The target was the control of competence regulator ComK (YlbF/YmcA-like) from Bacillota, possibly a single domain of it.

Target sequence: MGLFSKKKKEKIDFDAVFKEQYKSINQLMMQANDELDFVIKESLLKVVVEKYDELLMLIDQGAQFDKAHFQSLKESAVHQLESVHQINQDC

Starting nanobody, numbered sequentially rather than by an antibody scheme: QVQLQESGGGLVQAGGSLRLSCAASGSDFSRYLMGWYRQAPGKQREFVAISLGSITLYAGSVKGRFTISRDNAKNTVYLQMNSLEPEDTAVYYCNVSRRGTDYWGQGTQVTVSA

Folding the sequences together gives this model.
């Protein structure tokens, strides 16, 4: 190694980022649960599913959360999205 | 083999703007963290900005002045630097990372004159 000691990479607090993202997901789920317009509800649930995928990527980056647990939560949101999507198709 | 090619550095007067680019080749990095770090002479390398999906994070010293963006189709990350200050003078390094894998560019010099 050259003239310098190895350069330290500043640690990013992925746990804090994860917690803020999960809070956002929960707020969106509350909005979706109260939404009476199923087209709007579908759009909210699509964003929820995307944000869950980002949560799982944060775990891959080192956030110290149980990946299987949050994968299961994402799957639950996907099933809700599919249900609402089907209702919108049948109308 | 992963290759990172940085560009866009240079000399600029205070208050000016620069746009840095970093193209990654050799694989699809759409699910990787991509970002920018910088190192001024005699200082430790410090975090500037990262992008992961729709998530962006900025160091407090650059928030509001710098914007990170990415083009996943080109495997390229950008750093738009506005309202540059002499304290922003540093070598800027592109970083692409995921658990167990960490790639760095060779750096591009940014010099901000008073």
């Amino acid at each position: 190694m050259g003239l310098f000691s190895k350069k330290k990479k500043e640690k990013i607090d992925f746990d804090a980022v994860f917690k803020e993202q999960y809070k956002s997901i929960n707020q969106l789920m509350m909005q979706a649960n109260d939404e009476l317009d199923f087209v709007i509800k579908e759009s909210l649930l699509k964003v929820v599913v995307e944000k869950y995928d980002e949560l799982l990527m944060l775990i891959d980056q080192g956030a110290q959360f149980d990946k299987a647990h949050f994968q299961s939560l994402k799957e639950s949101a996907v099933h809700q999205l599919e249900s609402v999507h089907q209702i919108n198709q049948d109308c | 083999q992963v290759q990172l090619q940085e560009s866009g550095g240079g000399l600029v007067q205070a208050g000016g703007s620069l746009r840095l680019s970093c193209a990654a080749s050799g694989s699809d990095f759409s699910r990787y963290l991509m970002g920018w770090y910088r190192q001024a002479p005699g200082k430790q390398r410090e975090f500037v900005a990262i992008s992961l999906g729709s998530i962006t994070l900025y160091a407090g010293s650059v928030k509001g002045r710098f914007t990170i963006s990415r083009d996943n189709a080109k495997n390229t990350v950008y750093l738009q630097m506005n309202s540059l200050e002499p304290e922003d003078t540093a070598v800027y390094y592109c970083n692409v990372s995921r658990r167990g894998t960490d790639y760095w560019g060779q750096g591009t010099q940014v010099t901000v004159s008073a």

All structures and outcomes below were computed, not measured in an experiment.

## Step 1: position 102

The first substitution changed the binder's aspartate 102 to tryptophan, at a CDR3 position with no steady target contact. Predicted binding deteriorated sharply, and the starting design remained the current lead. The variant could not be placed reliably on the target. With no contact to lose, the cause was unclear, though bulk or the missing negative charge may have mattered.

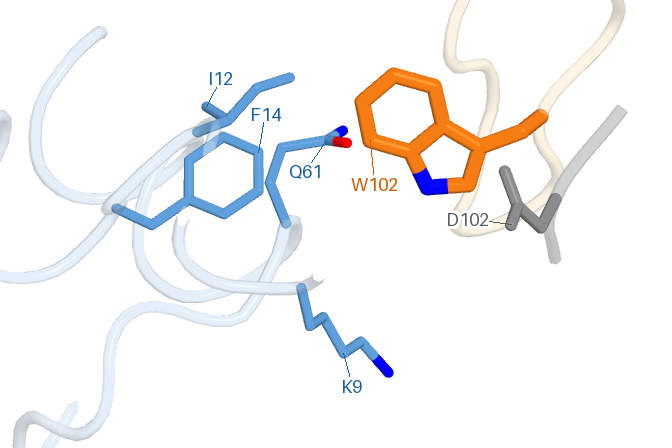
Aspartate 102 to tryptophan, with the old side chain gray, the new one orange, and target residues Lys9, Ile12, Phe14 and Gln61 blue. Here and below, any dashes link polar atoms that lie close in one sampled model; some don't hold up in repeat predictions, and the text doesn't count them.

## Step 2: position 54

In CDR2, serine 54 to aspartate replaced a residue that hydrogen-bonded to the target's Glu54 through both backbone and side chain. The variant was predicted to fall far short of the current lead. No dependable binding arrangement emerged, probably because a small hydrogen-bond donor had given way to an acid facing another acid.

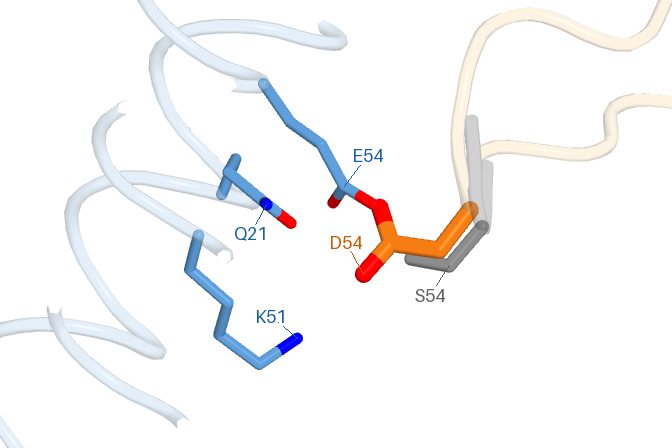
Serine 54 to aspartate, overlaid on the earlier pose near target Gln21, Lys51 and Glu54.

## Step 3: position 33

Leucine 33 to histidine altered a CDR1 side chain resting against the target's Phe14 and Gln61. This one was flagged as probably much looser than the current lead. Its position on the target was uncertain, suggesting that a polar ring suited this partly hydrophobic spot poorly.

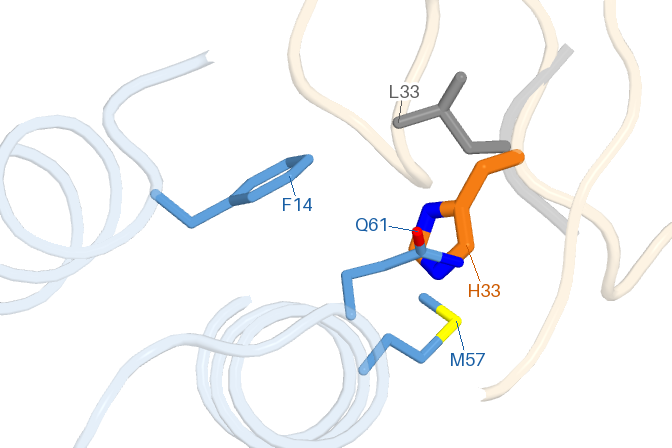
Leucine 33 to histidine, overlaid on the earlier pose near target Phe14, Met57 and Gln61.

## Step 4: position 102

Aspartate 102 to glutamate lengthened a binder side chain that had no lasting hold on the target. The substitution was predicted to benefit binding, and the variant became the current lead. Glu102 made no steady contact either, and the binder's Ile55 lost touch with target Val17, so the contacts did not explain the gain.

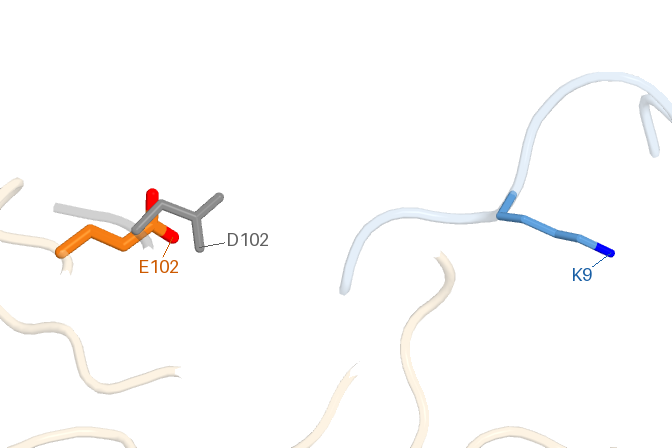
Aspartate 102 to glutamate, shown with target Lys9.

## Step 5: position 52

Leucine 52 to glycine removed a CDR2 side chain that lay against the target's Met57 and Leu58. The modelled complex was far less stable, with no clear placement of the binder. Glycine presumably left this hydrophobic patch uncovered and may also have loosened the loop.

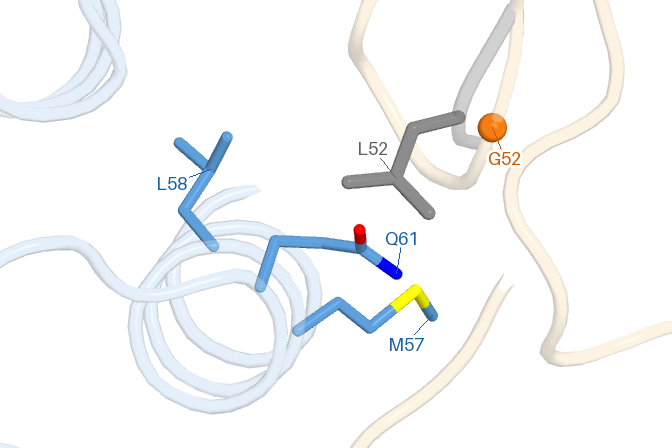
Leucine 52 to glycine, overlaid on the earlier pose near target Met57, Leu58 and Gln61.

## Step 6: position 33

Leucine 33 to phenylalanine enlarged the binder residue touching target Phe14 and Gln61. Per the model, binding moved steeply downward.

Phe33 met target Met57 and Gln61 but not Phe14, and the binder shifted. Its Ser54 gained a hydrogen bond to target Lys51, but Ile50 left target Ile12, Ile55 left Glu54, and Ser97 lost its backbone bond to Gln61. Taken with histidine, this suggested that the site needed leucine's shape as well as its hydrophobicity.

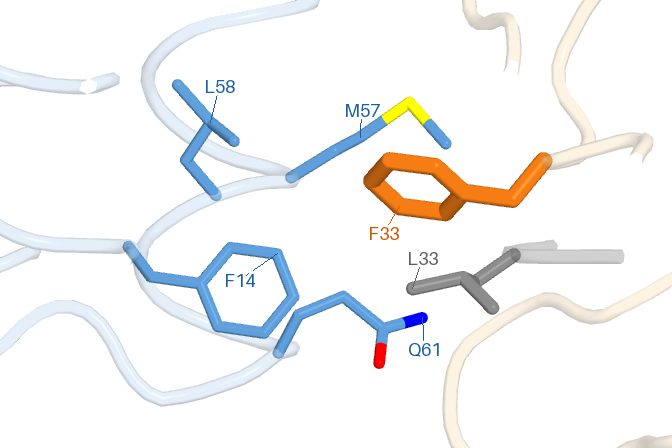
Leucine 33 to phenylalanine, shown with target Phe14, Met57, Leu58 and Gln61.

## Step 7: position 98

Arginine 98 to tyrosine replaced a CDR3 residue that formed a salt bridge with the target's Asp60. Predicted binding deteriorated. Tyr98 only grazed target Gln61, and the lost charge pair was the likely cost.

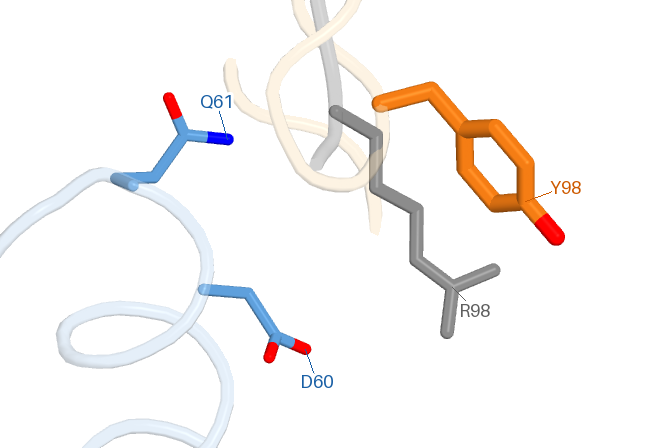
Arginine 98 to tyrosine, shown with target Asp60 and Gln61.

## Step 8: position 99

Next came arginine 99 to phenylalanine in CDR3. The arginine lay against target Asp60 and formed a salt bridge with it, but also sat near the positive charge of target Lys67. The variant was predicted to outperform the current lead and took its place.

Phe99 stayed against Asp60 and made a backbone-to-backbone hydrogen bond with it, while the binder's Arg98 also settled against that residue. Relief of repulsion from Lys67, together with a broad packing surface, plausibly outweighed the lost salt bridge.

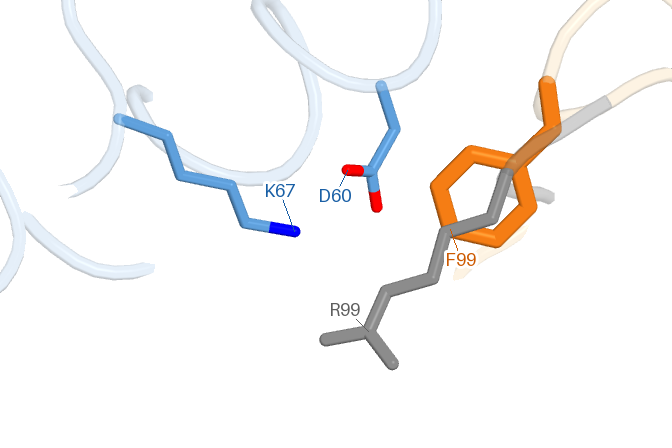
Arginine 99 to phenylalanine, shown with target Asp60 and Lys67.

## Step 9: position 97

Serine 97 to arginine changed a CDR3 residue whose backbone and side chain both hydrogen-bonded to target Gln61. Binding was flagged as probably far weaker than the current lead's. No trustworthy pose was found, perhaps because the long arginine could not fit where serine had made its short-range bonds.

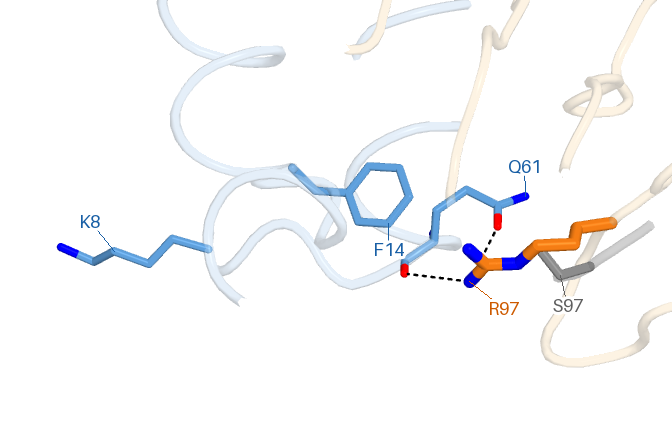
Serine 97 to arginine, shown with target Lys8, Phe14 and Gln61.

## Step 10: position 54

Serine 54 to leucine removed the binder hydroxyl that bonded to target Glu54. The substitution was predicted to be strongly detrimental. Leu54 kept the backbone hydrogen bond and leaned against Glu54, but the side-chain bond was gone and the binder moved. As with aspartate, the likely problem was the loss of a small donor for the target's carboxylate.

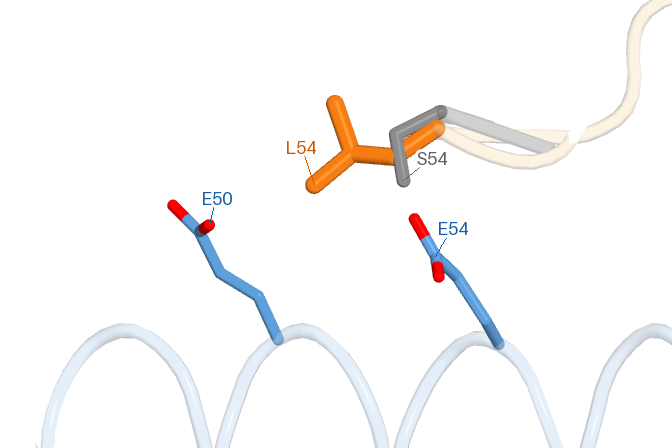
Serine 54 to leucine, shown with target Glu50 and Glu54.

## Step 11: position 99

Phenylalanine 99 to valine shrank the binder residue that rested on target Asp60 and bonded to its backbone. The computed complex was less stable. Val99 kept both contacts and also touched target Gln61, but the pose shifted and the binder's Ser97 lost its side-chain bond to Gln61. Removing the positive charge was therefore probably only part of phenylalanine's advantage, with its size or shape also counting.

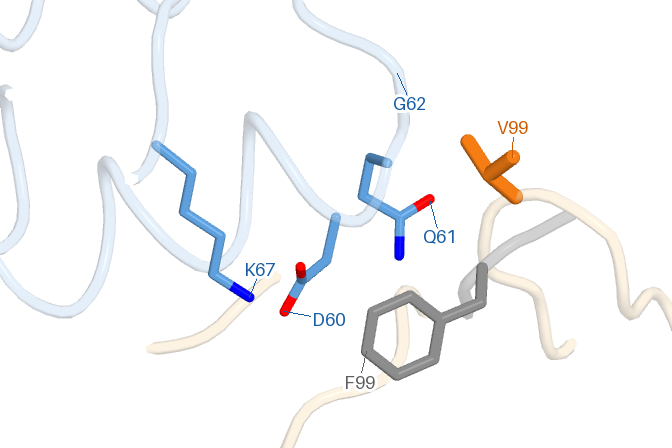
Phenylalanine 99 to valine, shown with target Asp60, Gln61, Gly62 and Lys67.

## Step 12: position 98

Arginine 98 to leucine replaced a binder side chain that now both packed against target Asp60 and paired with its charge. In the model, binding moved downward. Leu98 merely brushed target Asp60 and Gln61, and the neighboring Phe99 lost its backbone bond to Asp60. The arginine may thus have helped hold this stretch of CDR3 in place.

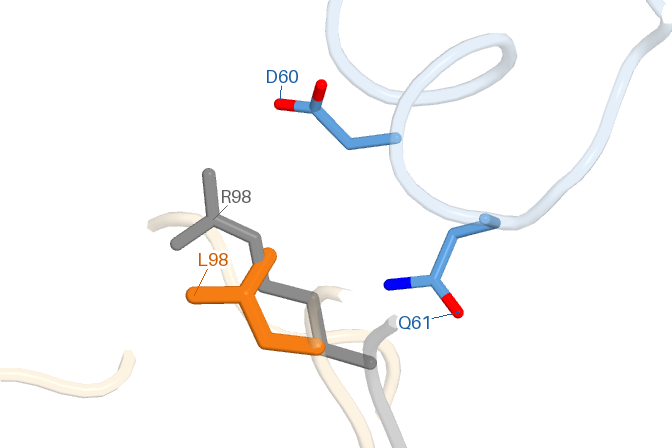
Arginine 98 to leucine, shown with target Asp60 and Gln61.

## Step 13: position 95

Asparagine 95 to glutamate added a charge at the base of CDR3, where the asparagine had no consistent target contact. Predicted binding improved, and this variant became the current lead.

Glu95 formed a salt bridge with target Lys9, and the pose adjusted. In the binder's framework, Tyr37 came against Lys9, while Phe47 gained packing and a backbone hydrogen bond with target Glu10. The charge pair probably anchored this target loop against the framework and widened the interface.

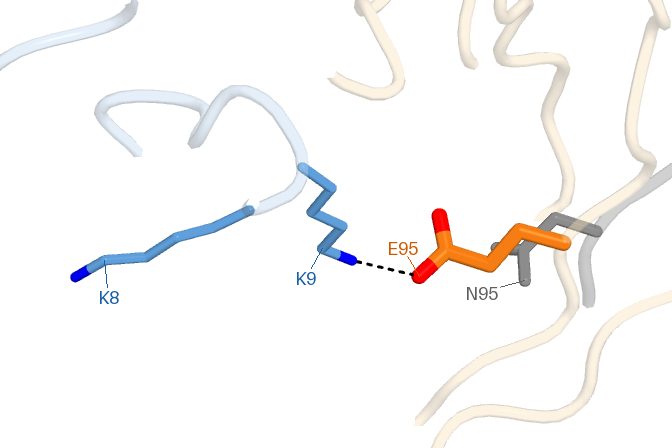
Asparagine 95 to glutamate, shown with target Lys8 and Lys9.

## Step 14: position 98

Arginine 98 to histidine again exchanged the binder residue that was packed against and salt-bridged to target Asp60. The variant was predicted to underperform the current lead. His98 made only glancing contact with target Asp60 and Gln61, although the binder's Ile55 picked up target Gln21. Shorter and mostly neutral, histidine apparently could not supply the charge pair any more than tyrosine or leucine could.

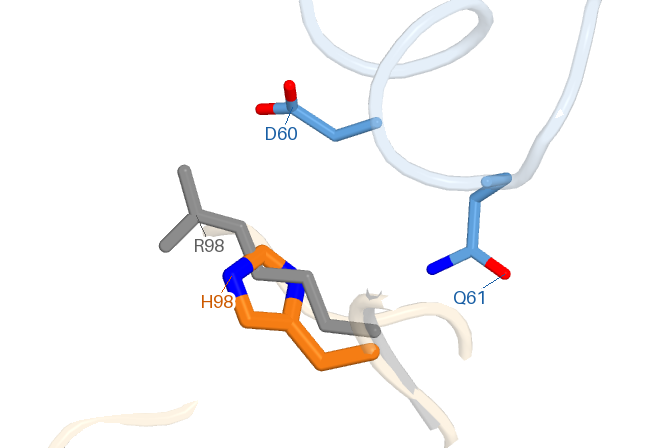
Arginine 98 to histidine, shown with target Asp60 and Gln61.

## Step 15: position 100

Glycine 100 to aspartate changed a CDR3 residue that only skimmed target Asp60. Predicted binding was about the same as the current lead's, and the substitution was not kept. Asp100 had no steady target contact, which probably explained the tolerance. A new backbone bond between the binder's Arg45 and target Lys8 brought no evident gain.

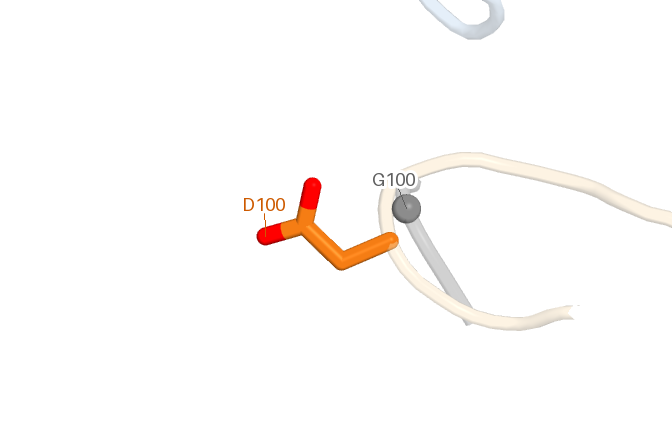
Glycine 100 to aspartate, with no target residue close enough to be drawn.

## Step 16: position 31

Arginine 31 to glutamate reversed the charge of a CDR1 residue that formed a salt bridge with target Asp53 and lay against Met57. The substitution was predicted to be detrimental to binding. Glu31 still touched Met57, but lost the salt bridge and sat near the target's Asp60. That likely repulsion and the missing charge pair seemed to outweigh a backbone bond gained between the binder's Arg45 and target Lys8.

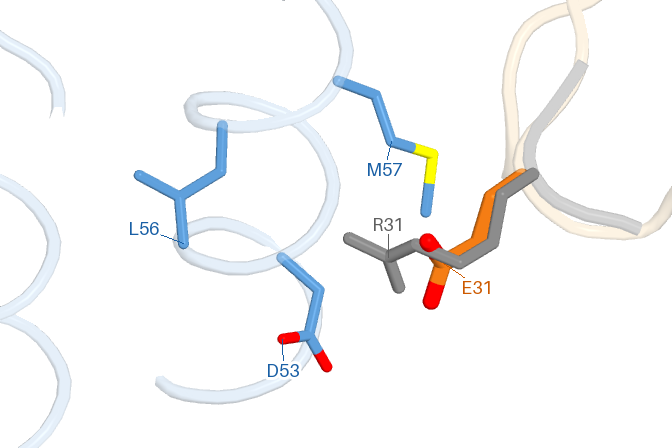
Arginine 31 to glutamate, shown with target Asp53, Leu56 and Met57.

## The resulting design

The best design came from step 13 and carried aspartate 102 to glutamate, arginine 99 to phenylalanine and asparagine 95 to glutamate. It had a confidently modelled interface and was predicted to bind far better than the starting nanobody.

Final sequence: QVQLQESGGGLVQAGGSLRLSCAASGSDFSRYLMGWYRQAPGKQREFVAISLGSITLYAGSVKGRFTISRDNAKNTVYLQMNSLEPEDTAVYYCEVSRFGTEYWGQGTQVTVSA

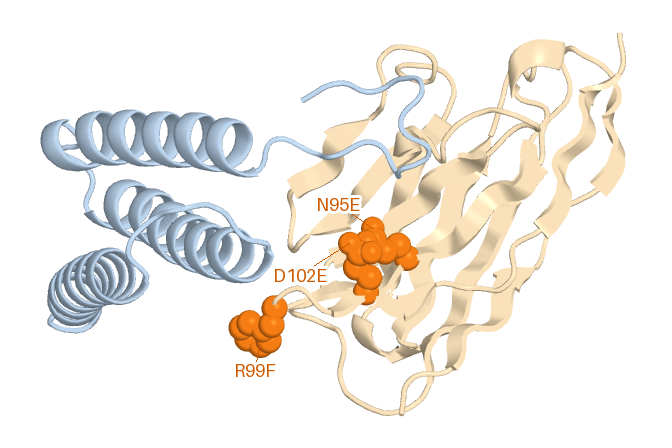
The whole final complex, with the target pale blue, the binder pale orange and the substituted side chains as orange spheres.

## What this target wants from a binder

On the target's helices, the predictions favored aliphatic binder side chains over the hydrophobic patch: Leu33 against Phe14 and Gln61, and Leu52 against Met57 and Leu58. The binder's Ile50, Ile55 and Leu57 added packing but were never varied. Small hydrogen-bonding serines were preferred at binder positions 54 and 97, facing target Glu54 and Gln61.

Charge preferences were local. Arginine was favored at binder positions 31 and 98, opposite target Asp53 and Asp60, but neutral phenylalanine was preferred at 99, near target Lys67. The target's Lys9 loop favored acidic partners. In the final model, the binder's Glu95 and Glu102 both formed salt bridges with Lys9, while framework residues Tyr37, Arg45, Phe47 and Trp104 lay against the loop.

The predictions argued against rings at binder position 33, glycine at 52, larger replacements for either serine, valine at 99, tryptophan at 102, and giving up the positive charge at 31 or 98.